How can an antibody cover a greasy helical surface without stranding the charges around it? This site on an XkdX family protein from Eubacteriales mixes aromatic and aliphatic side chains with carboxylates, which are costly to bury without a polar partner. Every structure and binding change described here is a computational prediction, not an observation.

Target: MKILISNKYYKTKEEAIEKLDVFFAMGKLTIDEYMELTMLAETVYTPPVVEPLPEEVPVEGTLAV

Starting antibody Fv: VH: QVQLVQSGAEVKKPGSSVKVSCKASGYTYTRDIFSWVRQAPGQGLEYLGYILSHNGLTNYNEKFKGRVTITADKSTSTAYMELSSLRSEDTAVYYCARDFADLATGELISVWGQGTMVTVSS VL: DVVMTQSPLSLPVTLGQPASISCRSSQSLLRSNGNNYLNWFQQRPGQSPRRLIYKASIRDSGVPDRFSGSGSGTDFTLKISRVEAEDVGVYYCMQSVQGPLTFGQGTKLEIK

The two are predicted to dock like this:
């Protein structure tokens, strides 16, 4: 599971989490393993937050990324 | 700070049911697991079961199968435990516990509620 | 069910002295990923349990470094390097490898 999630094998975060939920319900994962892998999925499938662009003068729309 | 706040103490007659609530505040960074544990007076800790709040999947200790029901309302971050067909040996403090991951720190967090005393007495 | 056995069940300690609590499981808590899924909890008088240690040796946030966990497989130890008055309470080990989750009987730590 860790390798598959790290390489974005699943198309979406929701698909990855669904697999983790099934494995956990089957007793294939401990609570700690489940939480670590769901955290990994959140990190891998969530783009980094992009800081707003620097501005010389405050203007509307300078936070577009 | 994350807190779990449980509903107040209950006095019940044998044969009735009790439903205890557990509300998480201060909010979620990931998927939550709500677990229920009880402690009879002067005794150790006994696990009842858990629920995954986002999809409602449950797992119960087979000792309580058929008498315990665990539910969650993810819109309010609240878990519930209902124990039916109460007996005097069900007199205990009932704790909820919440396990989650803090994405900002990468830490696995375990938080416990204050406990709910349930007394089963004729 | 995985049986968790603690010793001692009662532990009187002089302030400032070390304390050691043993926990033994009926089955290995070591997973193929190299982790031991053994947890230590503290319950102070009149309070809810608080997790101190997870994965046998990792301290939770805010837990003083005088608490340490060690062990692997079926044998685990919680150590307090210098006992303080606030450490009074009952300590439980818990396995999180296999459902149902199970606790040891508890070890009551007292200041003598």
């Amino acid at each position: 599971m860790k390798i598959l999630i790290s390489n974005k094998y699943y198309k979406t975060k929701e698909e990855a989490i669904e697999k983790l939920d099934v494995f956990f319900a089957m007793g294939k994962l401990t609570i700690d393993e489940y939480m670590e892998l769901t955290m990994l999925a959140e990190t891998v499938y969530t783009p980094p937050v992009v800081e707003p662009l620097p501005e010389e003068v405050p203007v509307e729309g300078t936070l577009a990324v | 700070q994350v807190q779990l706040v449980q509903s107040g103490a209950e006095v019940k007659k044998p044969g009735s049911s009790v439903k205890v609530s557990c509300k998480a505040s201060g909010y979620t960074y990931t998927r939550d697991i709500f677990s229920w544990v009880r402690q009879a007076p002067g005794q150790g800790l006994e696990y009842l079961g858990y629920i995954l709040s986002h999809n409602g999947l449950t797992n119960y200790n087979e000792k309580f199968k058929g008498r315990v029901t665990i539910t969650a309302d993810k819109s309010t971050s609240t878990a519930y435990m209902e124990l039916s067909s109460l007996r005097s040996e069900d007199t205990a403090v009932y704790y909820c516990a919440r396990d989650f991951a803090d994405l900002a720190t990468g830490e696995l967090i375990s938080v416990w509620g204050q406990g709910t005393m349930v007394t089963v007495s004729s | 069910d995985v049986v968790m056995t603690q010793s001692p069940l009662s532990l009187p300690v002089t302030l400032g002295q070390p304390a050691s609590i043993s926990c033994r499981s009926s089955q290995s808590l070591l997973r193929s990923n190299g982790n031991n899924y053994l947890n230590w909890f503290q319950q102070r008088p009149g309070q809810s349990p608080r997790r101190l240690i997870y994965k046998a040796s990792i301290r939770d946030s805010g837990v003083p470094d005088r608490f340490s966990g060690s062990g692997s497989g079926t044998d685990f130890t919680l150590k307090i390097s210098r006992v303080e008055a606030e450490d009074v309470g009952v300590y439980y080990c818990m396995q999180s490898v296999q459902g149902p989750l199970t606790f040891g009987q508890g070890t009551k730590l007292e200041i003598k």

Numbering is sequential along each chain. Each candidate is compared with the parent, the best design so far.

## Candidate 1: heavy-chain L108M

Calculations indicate that heavy-chain L108M is about neutral toward complex formation. In CDR-H3, leucine lies against target Asp32, Met35 and Glu36, whereas methionine keeps only Met35. Gains elsewhere, including a hydrogen bond from light-chain Tyr37 to target Glu36, may compensate. Leucine stays.

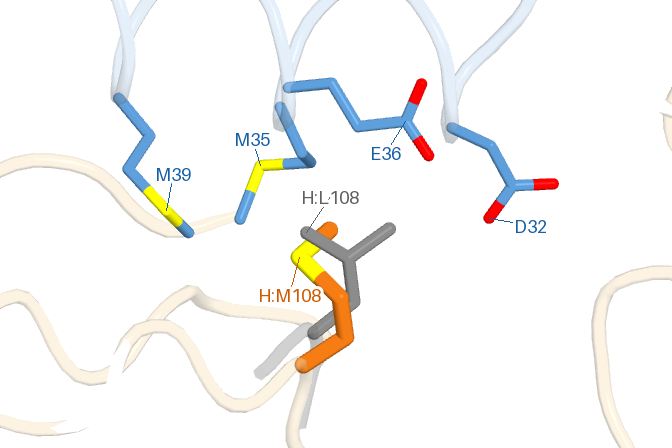
Heavy-chain L108M is shown with the old side chain gray, the new one orange, and target Asp32, Met35, Glu36 and Met39 blue. Each close-up shows one of several predicted models, with close polar atoms joined by dashes; a bond that most other predictions lack is treated as absent in the text.

## Candidate 2: heavy-chain L103P

If heavy-chain L103P is introduced, the predicted verdict is little change. Proline gives up this CDR-H3 leucine's packing against target Met39 and Glu42, which suggests those contacts are dispensable here. The parent stands.

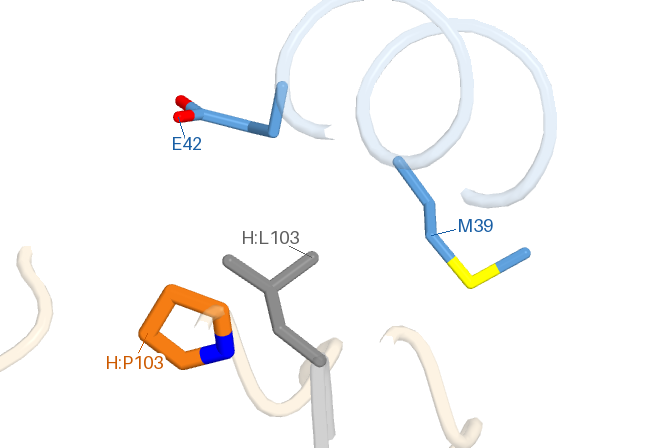
Heavy-chain L103P appears beside target Met39 and Glu42.

## Candidate 3: heavy-chain Y50F

Introduce heavy-chain Y50F and you get no real shift in predicted binding. Either ring in CDR-H2 rests on target Phe24, so the hydroxyl appears to add little. Tyrosine is retained.

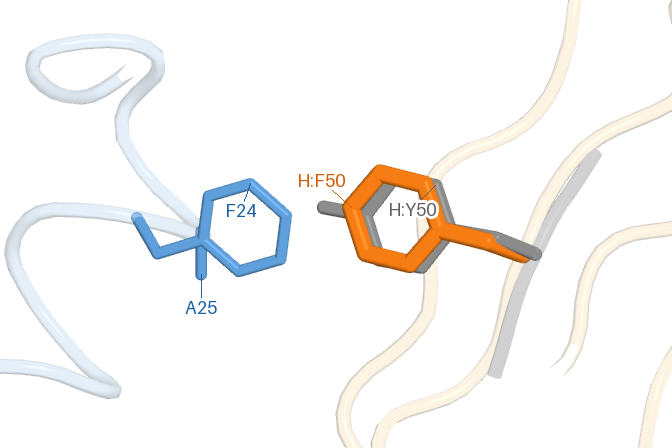
Heavy-chain Y50F is drawn with target Phe24 and Ala25.

## Candidate 4: heavy-chain D99L

Applied to the parent, heavy-chain D99L is computed to be roughly neutral and is not kept. The CDR-H3 aspartate contacts target Met35. Leucine might suit that nonpolar neighbour, but the modelled complex is too uncertain to tell.

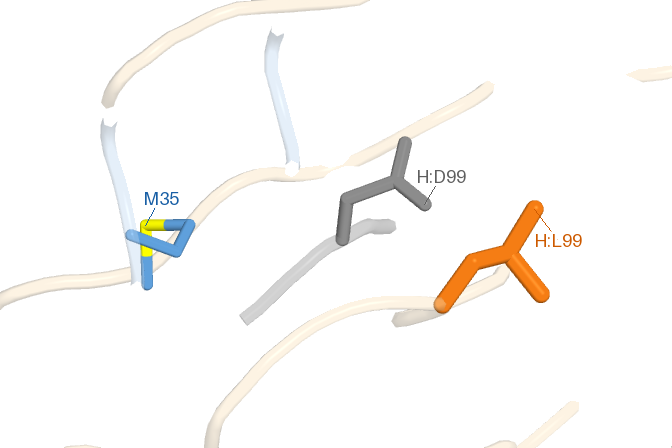
Heavy-chain D99L is shown with target Met35.

## Candidate 5: light-chain V97L

Calculations indicate that light-chain V97L favors complex formation, and it joins the parent. Both side chains merely graze target Thr30 from CDR-L3, so local contacts do not explain the gain. The effect may be indirect: heavy-chain Arg31 picks up target Thr38, while heavy-chain Ile33 trades target Met35 for Ile31.

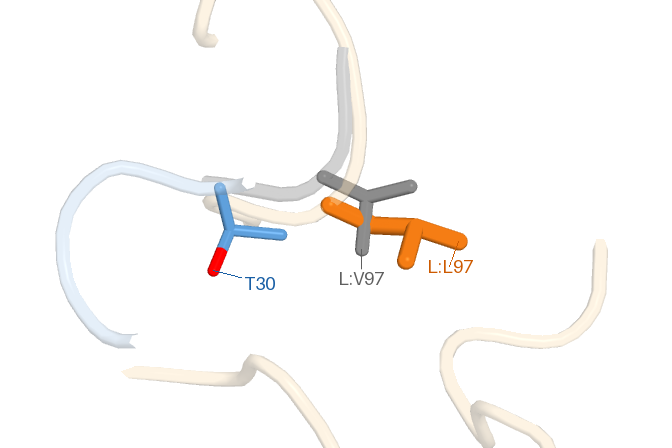
Light-chain V97L appears beside target Thr30.

## Candidate 6: heavy-chain G106K

With heavy-chain G106K, the expected verdict is essentially unchanged binding. The CDR-H3 glycine hardly reaches target Met39, while lysine lies along it and hydrogen-bonds to target Thr43. The cost of ordering a flexible side chain may cancel the benefit. Glycine stays.

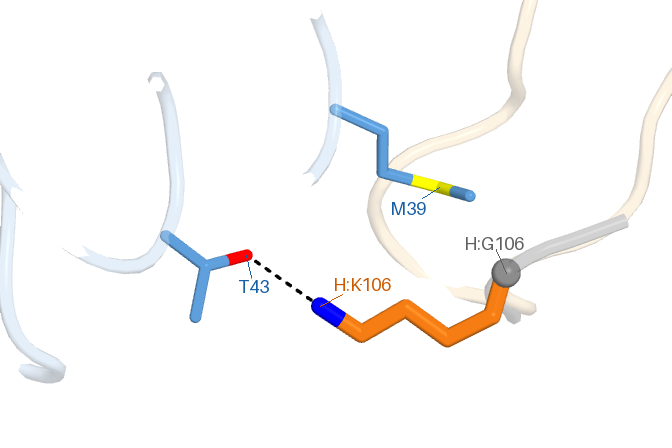
Heavy-chain G106K is drawn with target Met39 and Thr43.

## Candidate 7: heavy-chain H54Y

Introduce heavy-chain H54Y and predicted binding holds about level. The CDR-H2 histidine's hydrogen bond to target Asp21 becomes a glancing contact, perhaps offset by heavy-chain Leu57 meeting target Phe24. The parent keeps histidine.

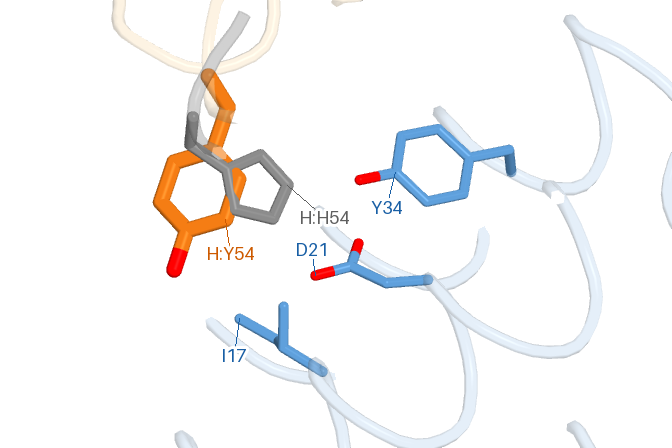
Heavy-chain H54Y is shown with target Ile17, Asp21 and Tyr34.

## Candidate 8: light-chain R31L

Applied to the parent, light-chain R31L strongly disfavors predicted binding and is dropped. This CDR-L1 arginine forms a salt bridge with target Glu33 and a hydrogen bond to the backbone of target Lys28. Leucine's side chain can make neither, a likely reason for the decline, although the variant cannot be placed reliably.

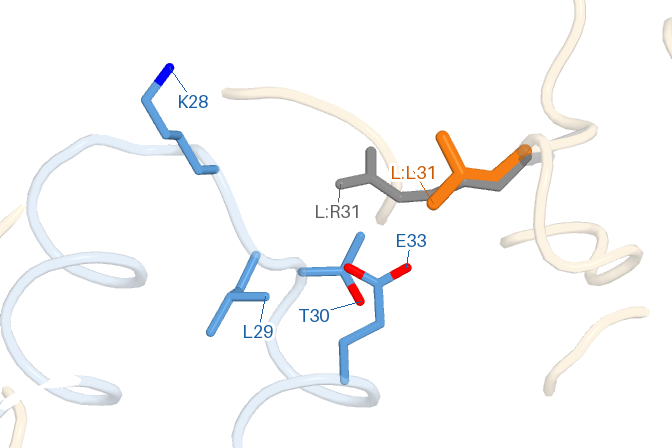
Light-chain R31L is laid onto the parent's pose beside target Lys28, Leu29, Thr30 and Glu33.

## Candidate 9: heavy-chain Y50L and D102F

Calculations indicate that heavy-chain Y50L and D102F together disfavor complex formation. The first removes the ring resting on target Phe24, and the second puts a bulky ring in CDR-H3, where aspartate only brushes target Met39. The new geometry is uncertain and the two effects cannot be separated. Neither substitution is kept.

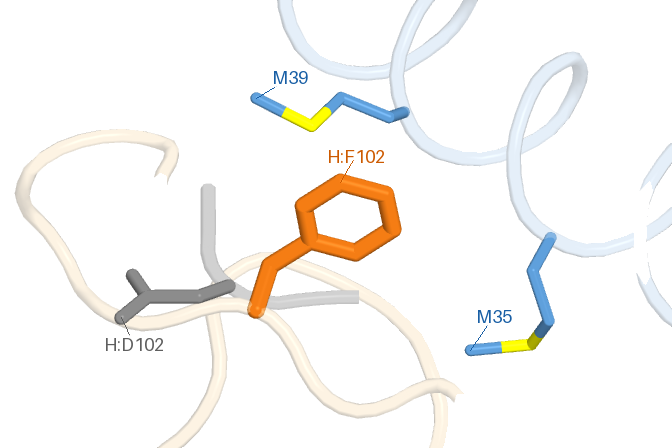
Heavy-chain D102F appears with target Met35 and Met39.

## Candidate 10: heavy-chain R31Y

If heavy-chain R31Y is introduced, the predicted verdict is a large improvement, making this the new parent. In CDR-H1, arginine contacts target Ile17 and Thr38 and pairs with the charge of Glu42. Tyrosine keeps the first two contacts, adds packing against target Tyr34 and Glu42, and replaces the salt bridge with a hydrogen bond. A rigid ring with a polar tip plausibly suits this nonpolar patch with its acidic edge.

Nearby, heavy-chain Tyr29 gains contact with target Met35 and hydrogen bonds to target Thr38 and the Met39 backbone, so the benefit may extend along the loop. These gains apparently outweigh losses elsewhere, including the bond from light-chain Arg31 to the target backbone.

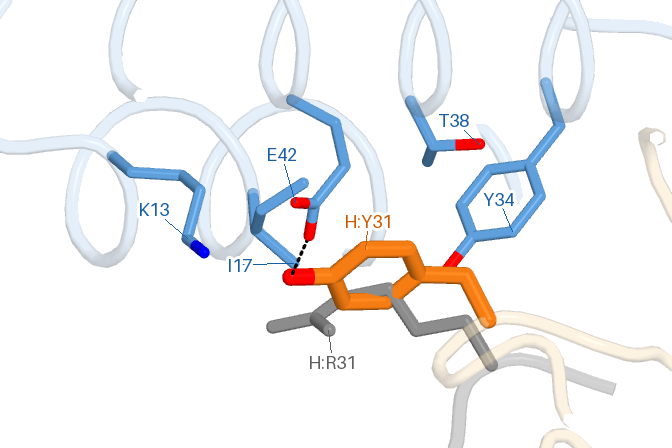
Heavy-chain R31Y is drawn with target Lys13, Ile17, Tyr34, Thr38 and Glu42.

## Candidate 11: light-chain L101I

Introduce light-chain L101I and you get no appreciable shift in computed binding. Both isomers only skim target Ile31 from CDR-L3, so moving the branch point probably matters little. Leucine stays.

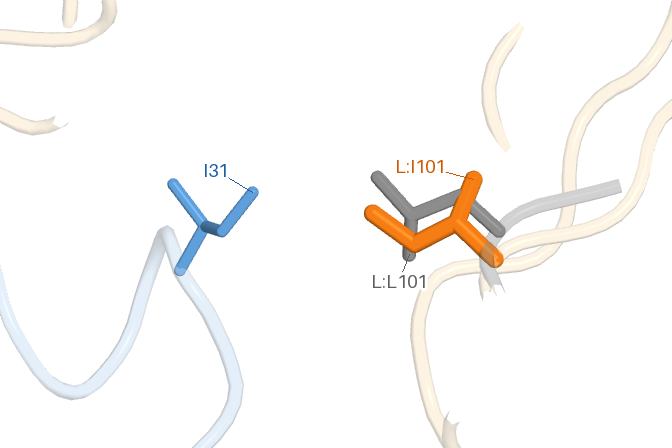
Light-chain L101I appears beside target Ile31.

## Candidate 12: heavy-chain G106Y

Applied to the parent, heavy-chain G106Y is predicted to be about neutral and is set aside. Tyrosine settles against target Met39, which glycine scarcely meets. As with lysine here, an added contact need not bring a net benefit.

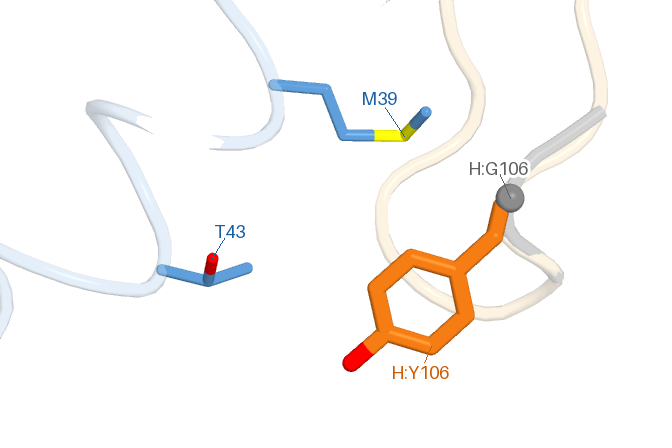
Heavy-chain G106Y is shown with target Met39 and Thr43.

## Candidate 13: light-chain R31L and Y37K

Calculations indicate that light-chain R31L with Y37K disfavors complex formation, so the parent stands. These CDR-L1 substitutions remove arginine's salt bridge and tyrosine's hydrogen bond to target Glu33. Leucine makes only faint contacts, while lysine keeps touching target Thr30 and bonds to the backbone of target Gly27 and Leu29. Light-chain Asn35 gains a hydrogen bond to target Glu33, apparently too little compensation. Y37K is never tried alone, so its share is unknown.

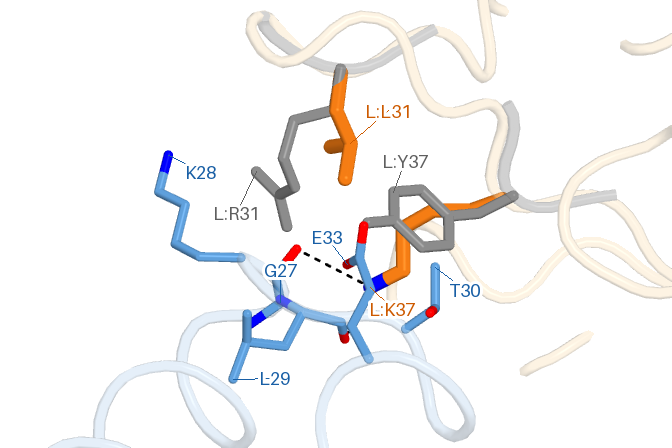
Light-chain R31L and Y37K appear with target Gly27, Lys28, Leu29, Thr30 and Glu33, with the parent laid onto the new pose.

## Candidate 14: heavy-chain H54Y and D102F

If heavy-chain H54Y and D102F are introduced together, the predicted verdict is severe impairment, and both are dropped. Phenylalanine gains packing against target Met35 and Met39, but histidine's hydrogen bonds to target Asp21 and Tyr34 disappear. So do those from heavy-chain Asn55 to target Asp21 and from heavy-chain Tyr31 to target Glu42.

Leaving carboxylates short of partners may cost more than the packing returns. H54Y alone is neutral in an earlier parent, and D102F appears only in unfavorable pairs, which casts suspicion on D102F without isolating it.

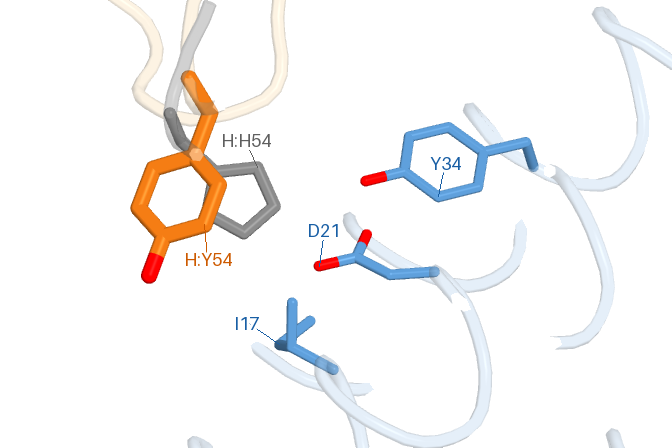
Heavy-chain H54Y is drawn with target Ile17, Asp21 and Tyr34.

## Candidate 15: heavy-chain I33F and light-chain S96K

Introduce heavy-chain I33F with light-chain S96K and you get an improvement in predicted binding, so both are carried forward. In CDR-H1, phenylalanine meets the same target residues as isoleucine (Phe24, Ile31, Tyr34 and Met35), perhaps filling the space more fully. In CDR-L3, serine only grazes target Thr30, whereas lysine lies against target Ile31 and Asp32 and forms a salt bridge with the latter. Either substitution, or both, could supply the gain.

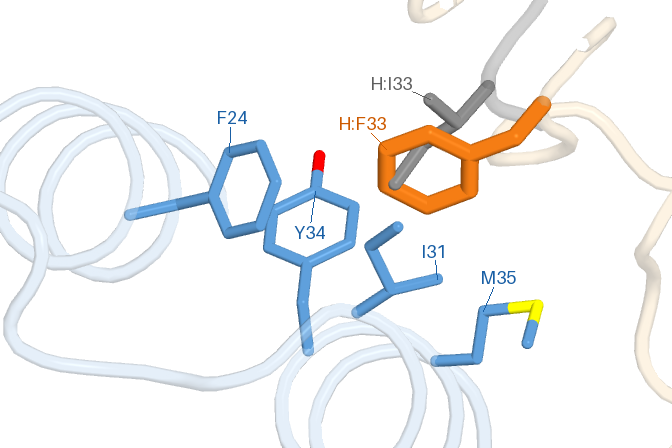
Heavy-chain I33F is shown with target Phe24, Ile31, Tyr34 and Met35.

## What the predictions favor

Candidate 15 is the best overall, with far better predicted binding than the start and a confidently modelled interface. It carries heavy-chain R31Y and I33F and light-chain S96K and V97L.

Final design: VH: QVQLVQSGAEVKKPGSSVKVSCKASGYTYTYDFFSWVRQAPGQGLEYLGYILSHNGLTNYNEKFKGRVTITADKSTSTAYMELSSLRSEDTAVYYCARDFADLATGELISVWGQGTMVTVSS VL: DVVMTQSPLSLPVTLGQPASISCRSSQSLLRSNGNNYLNWFQQRPGQSPRRLIYKASIRDSGVPDRFSGSGSGTDFTLKISRVEAEDVGVYYCMQKLQGPLTFGQGTKLEIK

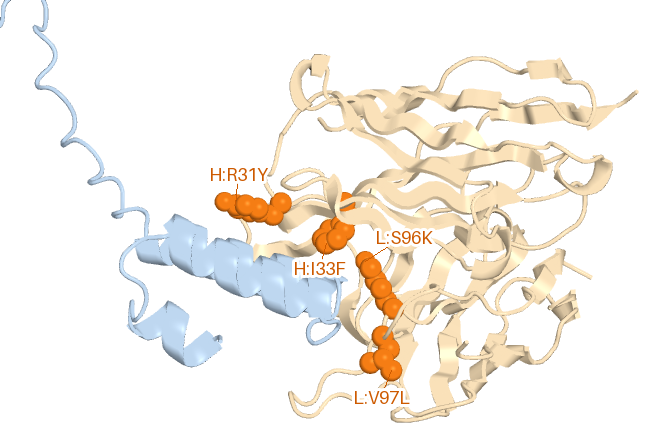
The final complex shows the target pale blue, the binder pale orange, and side chains that differ from the start as orange spheres.

The predictions favor aromatic side chains over the target's nonpolar centre. Heavy-chain Phe33 and Tyr50, supported by Leu52, cover the patch around target Phe24 and Tyr34. Heavy-chain Tyr29 and Tyr31 combine packing with hydrogen bonds to target Thr38 and Glu42, respectively.

They also favor positive charges or hydrogen-bond donors at the surrounding acids: heavy-chain His54 for target Asp21, light-chain Lys96 for target Asp32, light-chain Arg31, Asn33 and Tyr37 for target Glu33, and light-chain Lys55 for target Glu36.

Extra contact with target Met39 from heavy-chain position 106 offers little. Avoid leucine at light-chain position 31, and avoid pairing heavy-chain D102F with loss of the ring at heavy-chain position 50 or the histidine at 54. The favored binder fills the nonpolar surface while keeping the acids partnered.